User: The target is a protein adenylyltransferase, or possibly one domain of it: MKNEELLSKKRAIELWDKNIIALFEVGTFKGLCQIHQYLFQDIFEFAGEIRNVNLSKGNFRFAPILFLKENLIIIEKMPENTFDEIIEKYVEMNVAHPFREGNGRSMRIWLDLILKKNLKLCIDWSKVDKFEYLQAMERSPVNSLEIKHLLKSALTDDINNRQVYMRGIQNSYYYENLYNYDIYKLDE

The starting design is a 66-residue minibinder: EEEKEVEYSPEDKKLFKALEPFVASIINFNGDDGDDGDKIAYFLLKLANRIIAFIYKIRDEKKEKQ

This is the structural model for those sequences.
């Protein structure tokens, strides 16, 4: 596999710089696939494709593949009118975990689009501690209050600020233990 | 924790296959009954996913202790 972190970080920069993100559906599974395909084309053979294997993280089993498509149909119809509703939708998409890999990185961009469209807000991920985030997400299928409080504290209305986006991508990759390429050094 | 592929036993797969019509009917319920139907479908999906995850969490923890 080519350098996954390097190539996909460059593609994340392109999503902003070339306004490619504006072409994608917001809040649907198709939109999530568009993000995943763009980030990971030529990196993952399954870029943009629903997984055909069952997955877990630690002892948590994600949605069984037998029911995965049904999950996705229901999830994409979940409401997006308030911050709490949007985070519930994000939590449920994480429980579904539709891709073989790259779920976290693609889903954080997906969440960014939903927040921007509906609330004119986004999350400044540089204000969101890695271990607090990962713990809150791990607990979120049972109790989503912790992840809601954590992300609400990092909200900003500075949605057109390239630097907020760039450090968001850097932190998104850091949550996945991908910290070998500083996104600012990939910037032309 | 890293994401890992998991295998379900033949018996677990038979159970999931037997539940297939129920899960499919959630989709029909979601689409046909408007806003109230959507809320019920959300609840049933969330409940099913969490019950399955909880059962296997307990089984996996017992296996690790043995």
């Amino acid at each position: 596999m080519k350098n996954e972190e390097l190539l996909s970080k460059k593609r994340a920069i392109e999503l902003w710089d070339k306004n490619i993100i504006a072409l994608f559906e917001v809040g649907t599974f198709k939109g999530l696939c568009q993000i995943h395909q763009y980030l990971f084309q030529d990196i993952f053979e399954f870029a943009g494709e629903i997984r055909n294997v069952n997955l877990s993280k630690g002892n948590f089993r994600f949605a069984p593949i037998l029911f995965l498509k049904e999950n996705l149909i229901i999830i994409e119809k979940m409401p997006e009118n308030t911050f709490d509703e949007i985070i519930e939708k994000y939590v449920e998409m994480n429980v579904a975990h539709p891709f073989r890999e790259g779920n976290g990185r693609s889903m954080r961009i997906w969440l960014d689009l939903i927040l921007k469209k509906n609330l004119k807000l986004c999350i400044d991920w540089s204000k969101v501690d890695k271990f607090e985030y990962l713990q809150a997400m791990e607990r979120s299928p049972v109790n989503s209050l912790e992840i809601k409080h954590l992300l609400k504290s990092a909200l900003t209305d500075d949605i057109n600020n390239r630097q907020v986006y760039m450090r968001g991508i850097q932190n998104s990759y850091y949550y996945e233990n991908l910290y070998n390429y500083d996104i600012y050094k990939l910037d032309e | 924790e890293e994401e890992k592929e998991v295998e379900y036993s033949p018996e677990d797969k038979k159970l999931f296959k037997a539940l297939e019509p129920f899960v499919a009917s959630i989709i029909n319920f979601n689409g046909d009954d408007g806003d109230d139907g959507d809320k019920i479908a959300y609840f049933l999906l969330k409940l099913a996913n969490r019950i399955i995850a909880f059962i296997y969490k307990i089984r996996d923890e017992k296996k690790e202790k043995q």

Where do they meet?

Advisor: The binder's N-terminal loop runs along the target loop from Val53 to Arg61. Its two helices cover target Pro64, Phe67 and Ile74, near the charged Glu70, Lys77 and Glu92. All structures and outcomes here are computed, and none has been measured. Each mutant alters the binder and is compared with the best design so far.

User: In binder helix 2, Leu45 touches target Asn71 and Ile74, while Asn49 hydrogen-bonds to Asn71 and touches Val95. What do p.Leu45Ile and p.Asn49Ile do?

Advisor: The pair is predicted to be beneficial and is carried forward. Ile45 keeps target Ile74, and Ile49 rests against Ala63, Pro64 and Asn71. Covering this largely nonpolar patch probably outweighs the lost hydrogen bond, though neither mutation is tested alone.

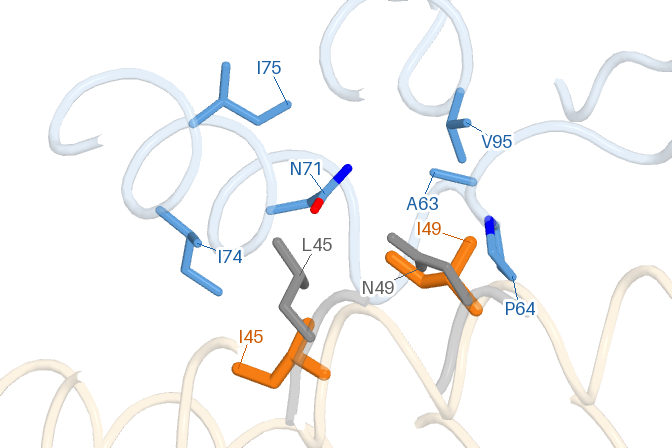
Binder p.Leu45Ile and p.Asn49Ile, old side chains gray and new ones orange, with target Ala63, Pro64, Asn71 and Ile74 in blue. Throughout, dashed lines are the polar contacts of just the one model drawn; the text goes by what most predictions agree on, which may be fewer bonds.

User: Binder Glu1 only grazes target Lys57 and Gly58. What about p.Glu1Met?

Advisor: It is predicted to be neutral and is not kept. Methionine lies more fully against both residues, but contact at a chain end may be too loose to matter.

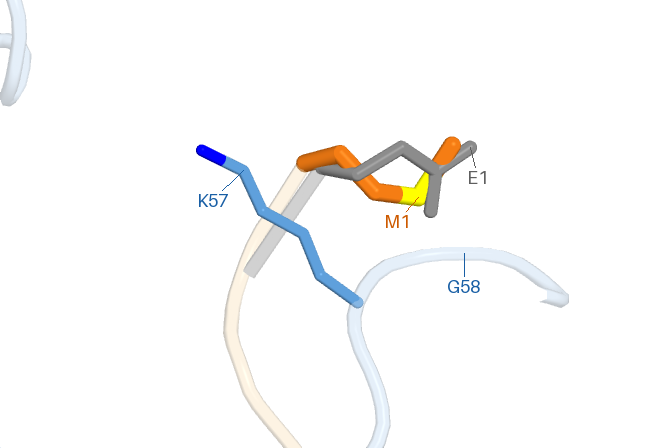
Binder p.Glu1Met beside target Lys57 and Gly58.

User: Binder Glu3 hydrogen-bonds to target His97. Val6 pairs its backbone with target Asn54 and touches Leu55, Ser56 and Arg61. How do p.Glu3Asn and p.Val6Trp fare?

Advisor: This mutant is predicted to be strongly deleterious. Asn3 loses the His97 bond, while Trp6 keeps valine's contacts and adds a hydrogen bond to the target's Leu55 backbone. Binder Glu5, Glu7 and Tyr8 lose contacts, so the bulky ring may disturb the loop.

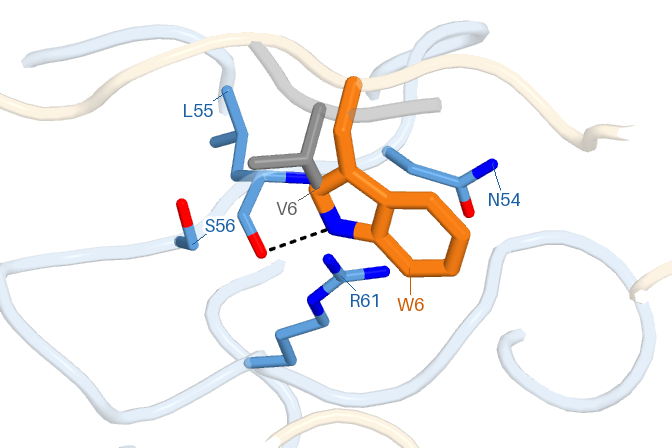
Binder p.Val6Trp with target Asn54, Leu55, Ser56 and Arg61.

User: And p.Glu1Asn with p.Glu3Asp, at the binder residues that skim target Lys57 and bond to His97?

Advisor: The predicted effect is neutral, so both glutamates stay. Asn1 remains peripheral, and the shorter Asp3 still hydrogen-bonds to His97, suggesting that little changes.

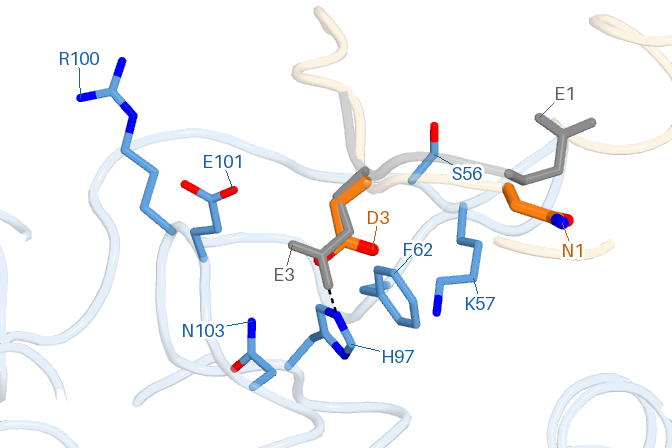
Binder p.Glu1Asn and p.Glu3Asp near target Lys57, His97 and Arg100.

User: Ile27, in binder helix 1, lies against target Glu70, Ile73 and Ile74. What happens with p.Ile27Arg?

Advisor: It is predicted to be neutral and is set aside. Arginine forms a salt bridge with Glu70 but gives up both target isoleucines, and binder Tyr8 and Phe16 lose target Pro64. The gains and losses plausibly cancel.

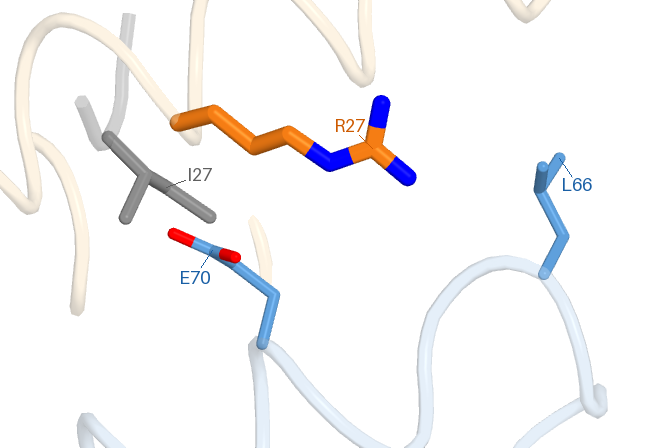
Binder p.Ile27Arg with target Leu66 and Glu70, the old binder overlaid on the new pose.

User: Binder Tyr8 touches target Asn54, Arg61 and Pro64, and binder Tyr42 touches Ile74 and Lys77. What about p.Tyr8Arg with p.Tyr42Lys?

Advisor: Together they are predicted to be strongly deleterious. Arg8 merely brushes Asn54, and Lys42 contacts target Ile74 and Met78 but not Lys77. Each puts a positive charge where tyrosine met a basic target residue, so either could be unfavorable.

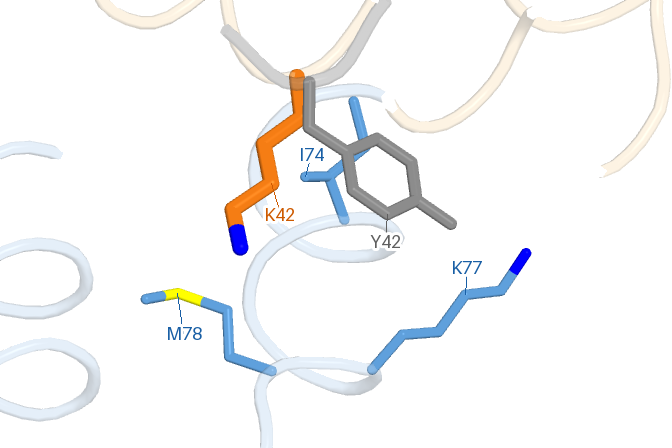
Binder p.Tyr42Lys with target Ile74, Lys77 and Met78.

User: Binder Phe16 covers target Pro64, Leu66 and Phe67, Ile45 meets Ile74, and Tyr56 meets Arg61. What follows from p.Phe16Ser, p.Ile45Leu and p.Tyr56Phe?

Advisor: The combination is predicted to be strongly deleterious, and the binder cannot be placed reliably enough to read contacts. Replacing a large nonpolar side chain with serine is a plausible cause, but the other mutations may contribute.

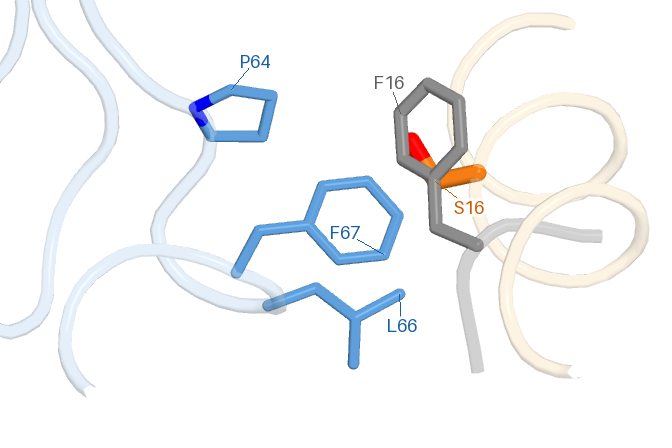
Binder p.Phe16Ser with target Pro64, Leu66 and Phe67.

User: How about p.Glu2Lys, p.Pro21Glu and p.Tyr42Asp? Binder Glu2 skims the target loop around Lys57, Pro21 has no lasting target contact, and Tyr42 touches Ile74 and Lys77.

Advisor: These are predicted to be beneficial, and all three join the best design so far. Asp42 keeps Ile74 and forms a salt bridge with Lys77, while Lys2 and Glu21 make little or no contact. Binder Ile49 and Ile52 gain target Phe67, and binder Ile27 loses its contacts. The charge pairing is an appealing explanation, though removing a proline from helix 1 could also help.

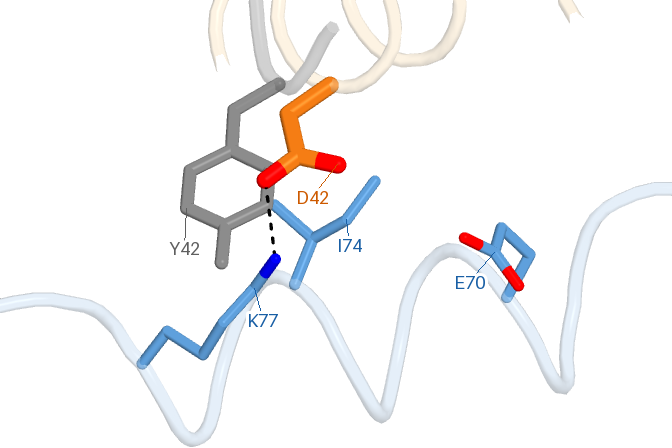
Binder p.Tyr42Asp with target Glu70, Ile74 and Lys77.

User: Binder Phe16 now touches target Pro64 and Phe67, and Lys46 touches Ile74 and Glu92. What do p.Phe16Tyr and p.Lys46Leu do?

Advisor: The pair is predicted to be deleterious. Tyr16 trades Phe67 for target Leu66, and Leu46 keeps only Ile74. The added hydroxyl may suit this nonpolar patch poorly, or the missing positive charge beside Glu92 may matter.

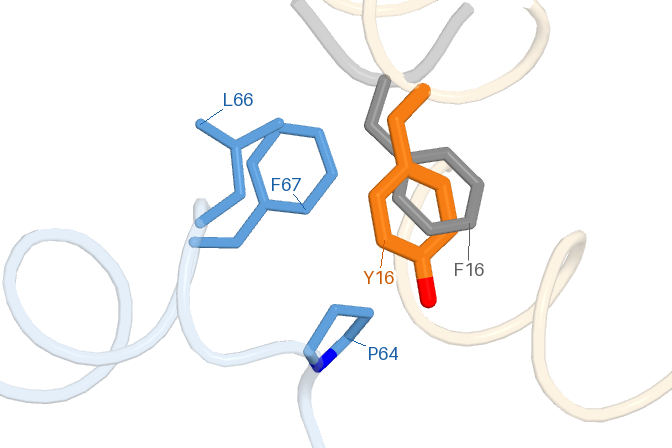
Binder p.Phe16Tyr with target Pro64, Leu66 and Phe67.

User: With binder Ile27 now making no stable target contact, what does p.Ile27Arg do?

Advisor: Here it is predicted to be beneficial, and it is kept. Arg27 forms a salt bridge with target Glu70, despite the like charge of target Lys77 nearby, and binder Tyr8 regains target Pro64. Unlike before, isoleucine has no contacts to surrender, which probably makes the bridge a net gain.

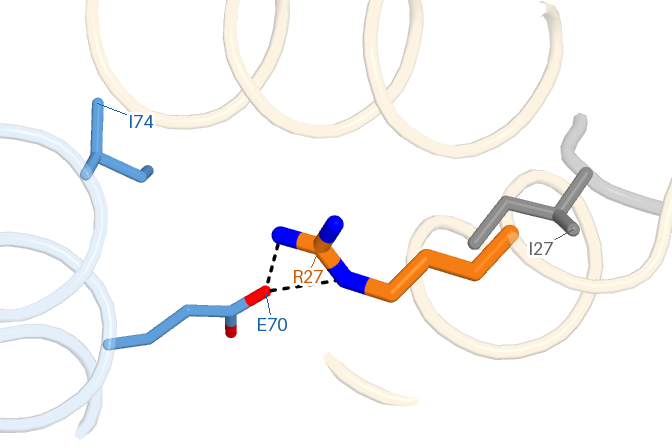
Binder p.Ile27Arg with target Glu70 and Ile74.

User: Binder Ile45 sits against target Phe67, Glu70 and Ile74, and binder Glu64 hardly reaches target Asn59. What about p.Ile45Tyr with p.Glu64Asp?

Advisor: The mutant is predicted to be neutral and is not adopted. Tyr45 keeps the same neighbors, suggesting room for a ring. Asp64 hydrogen-bonds to Asn59, but lost contacts at binder Glu7, Tyr8 and Lys46 may offset that.

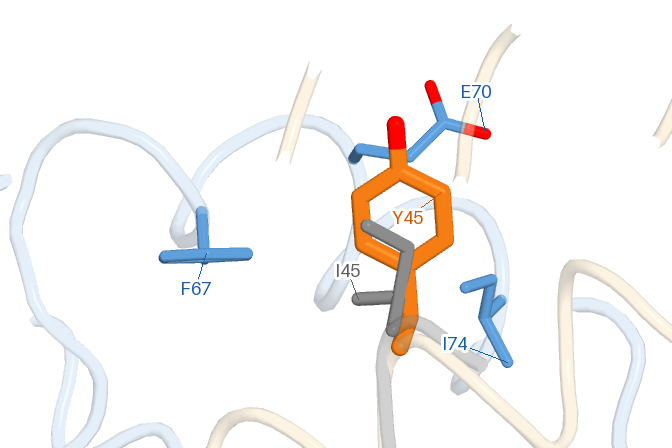
Binder p.Ile45Tyr with target Phe67, Glu70 and Ile74.

User: Consider p.Glu1Asp, p.Val6Ala and p.Tyr8Trp. Binder Glu1 is peripheral, Val6 touches target Asn54, Leu55 and Arg61, and Tyr8 touches Asn54, Arg61 and Pro64.

Advisor: That set is predicted to be deleterious. Asp1 stays peripheral and Trp8 retains tyrosine's partners. Ala6 keeps its backbone bond to Asn54 but fits against it less closely, and binder Phe16 loses target Pro64 and Phe67. Changing side-chain sizes in the loop may unsettle the neighboring helix.

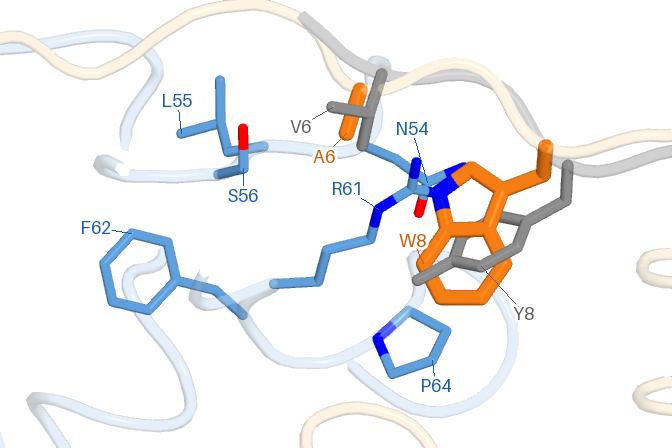
Binder p.Val6Ala and p.Tyr8Trp with target Asn54, Leu55, Arg61 and Pro64.

User: Binder Glu3 touches target Leu55 and hydrogen-bonds to His97. What does p.Glu3Ile do?

Advisor: It is predicted to be neutral, and glutamate stays. Ile3 loses the hydrogen bond but lies against target Leu55, Lys57 and Phe62, apparently an even exchange. The His97 bond therefore looks replaceable.

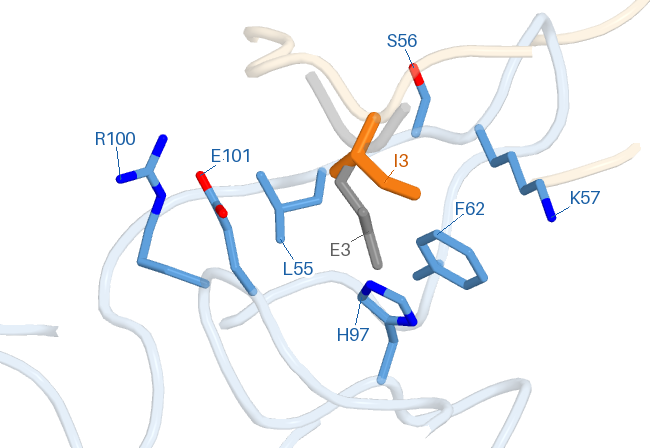
Binder p.Glu3Ile with target Leu55, Lys57, Phe62 and His97.

User: What if p.Glu1Met and p.Glu3Ile come with p.Phe29Ile? Binder Glu1 skims target Lys57 and Gly58, Glu3 bonds to His97, and Phe29 has no regular target partner.

Advisor: Together they are predicted to be neutral, and none is kept. Met1 and Ile3 repeat their earlier contacts, and Ile29 finds no partner. Binder Lys2 gains a backbone hydrogen bond to target Gly58, with no evident benefit.

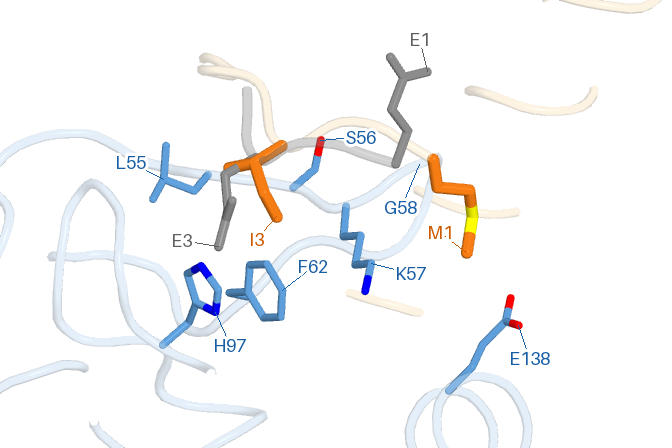
Binder p.Glu1Met and p.Glu3Ile with target Leu55, Lys57, Gly58 and Phe62.

User: Binder Lys14 makes no lasting target contact, while Phe16 covers target Pro64 and Phe67. How do p.Lys14Glu and p.Phe16Met fare?

Advisor: Their predicted effect is neutral, leaving the best design so far unchanged. Glu14 stays off the interface, and Met16 keeps both of phenylalanine's partners. A sizable nonpolar side chain seems sufficient there, even without a ring.

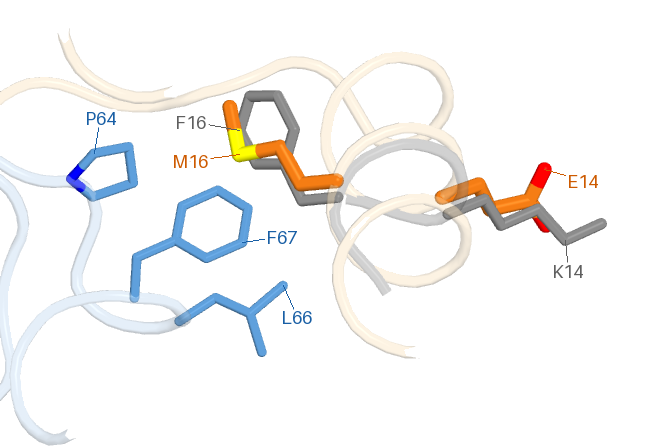
Binder p.Lys14Glu and p.Phe16Met with target Pro64, Leu66 and Phe67.

User: Binder Asp42 bridges to target Lys77, Lys46 meets target Glu92, and both touch Ile74. What about p.Asp42Pro with p.Lys46Tyr?

Advisor: This mutant is predicted to be deleterious. Pro42 keeps Ile74 but loses the salt bridge, and Tyr46 touches only Glu92. Removing both complementary charges is a likely cause, and proline may also strain helix 2.

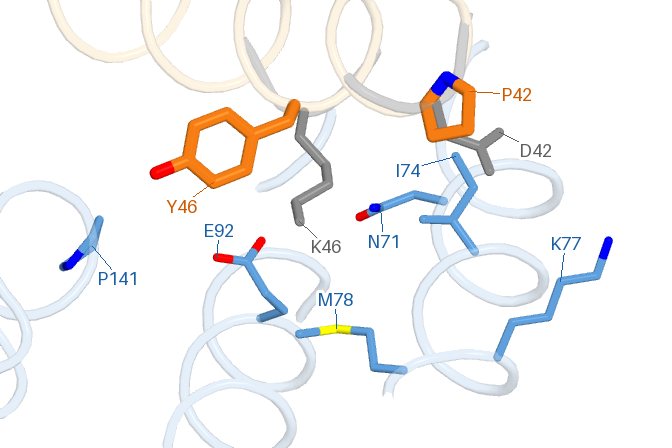
Binder p.Asp42Pro and p.Lys46Tyr with target Ile74, Lys77 and Glu92.

User: And p.Glu1Met with p.Gly31Lys? Binder Glu1 grazes target Lys57 and Gly58, and Gly31 sits in a loop without stable target contacts.

Advisor: The pair is predicted to be neutral and is not carried forward. Met1 again settles against Lys57 and Gly58, while Lys31 finds no partner. Both positions seem too peripheral to matter.

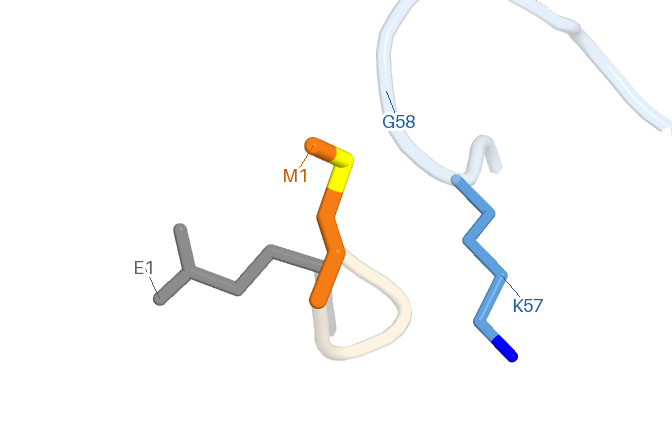
Binder p.Glu1Met with target Lys57 and Gly58.

User: Which design comes out best overall?

Advisor: The one carrying p.Glu2Lys, p.Pro21Glu, p.Ile27Arg, p.Tyr42Asp, p.Leu45Ile and p.Asn49Ile. It is predicted to be a large improvement on the start, with a confidently modelled interface: EKEKEVEYSPEDKKLFKALEEFVASIRNFNGDDGDDGDKIADFLIKLAIRIIAFIYKIRDEKKEKQ

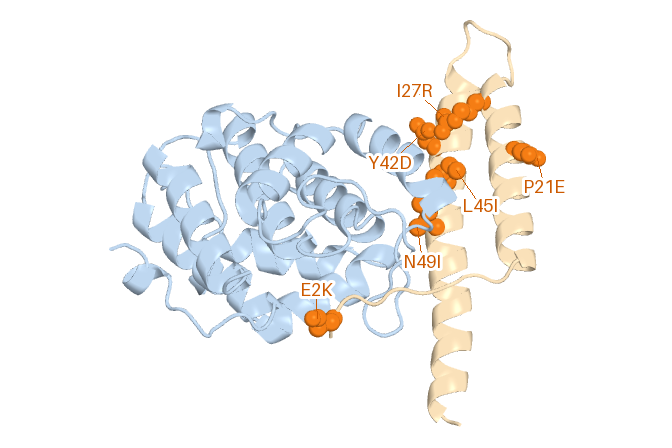
The whole final complex, with the target pale blue, the binder pale orange and side chains that differ from the start as orange spheres.

User: So what does this target want from a binder?

Advisor: The predictions favor a nonpolar center over target Pro64, Phe67 and Ile74, supplied by binder Phe16, Leu19, Ile45, Ile49 and Ile52. Methionine appears tolerated at position 16 and tyrosine at 45.

Around that center, they favor complementary charges: binder Asp42 against target Lys77, Lys46 near Glu92, and Arg27 against Glu70, provided it displaces no useful packing. Binder Glu5, Arg50 and Asp60 also form salt bridges, with target Arg100, Glu92 and Arg61 respectively, though none is tested by mutation.

In the binder's N-terminal loop, they favor backbone pairing of Lys4 and Val6 with target Ser56 and Asn54, with valine's moderate size at 6 and tyrosine at 8. Position 3 accepts an acid or isoleucine, and extra contact at position 1 brings no predicted gain.

They disfavor mutants with tryptophan or alanine at binder position 6, positive charge at 8 or 42, proline at 42, serine or tyrosine at 16, or an uncharged residue at 46. Each of these appears only alongside other mutations, so the individual cautions remain inferences.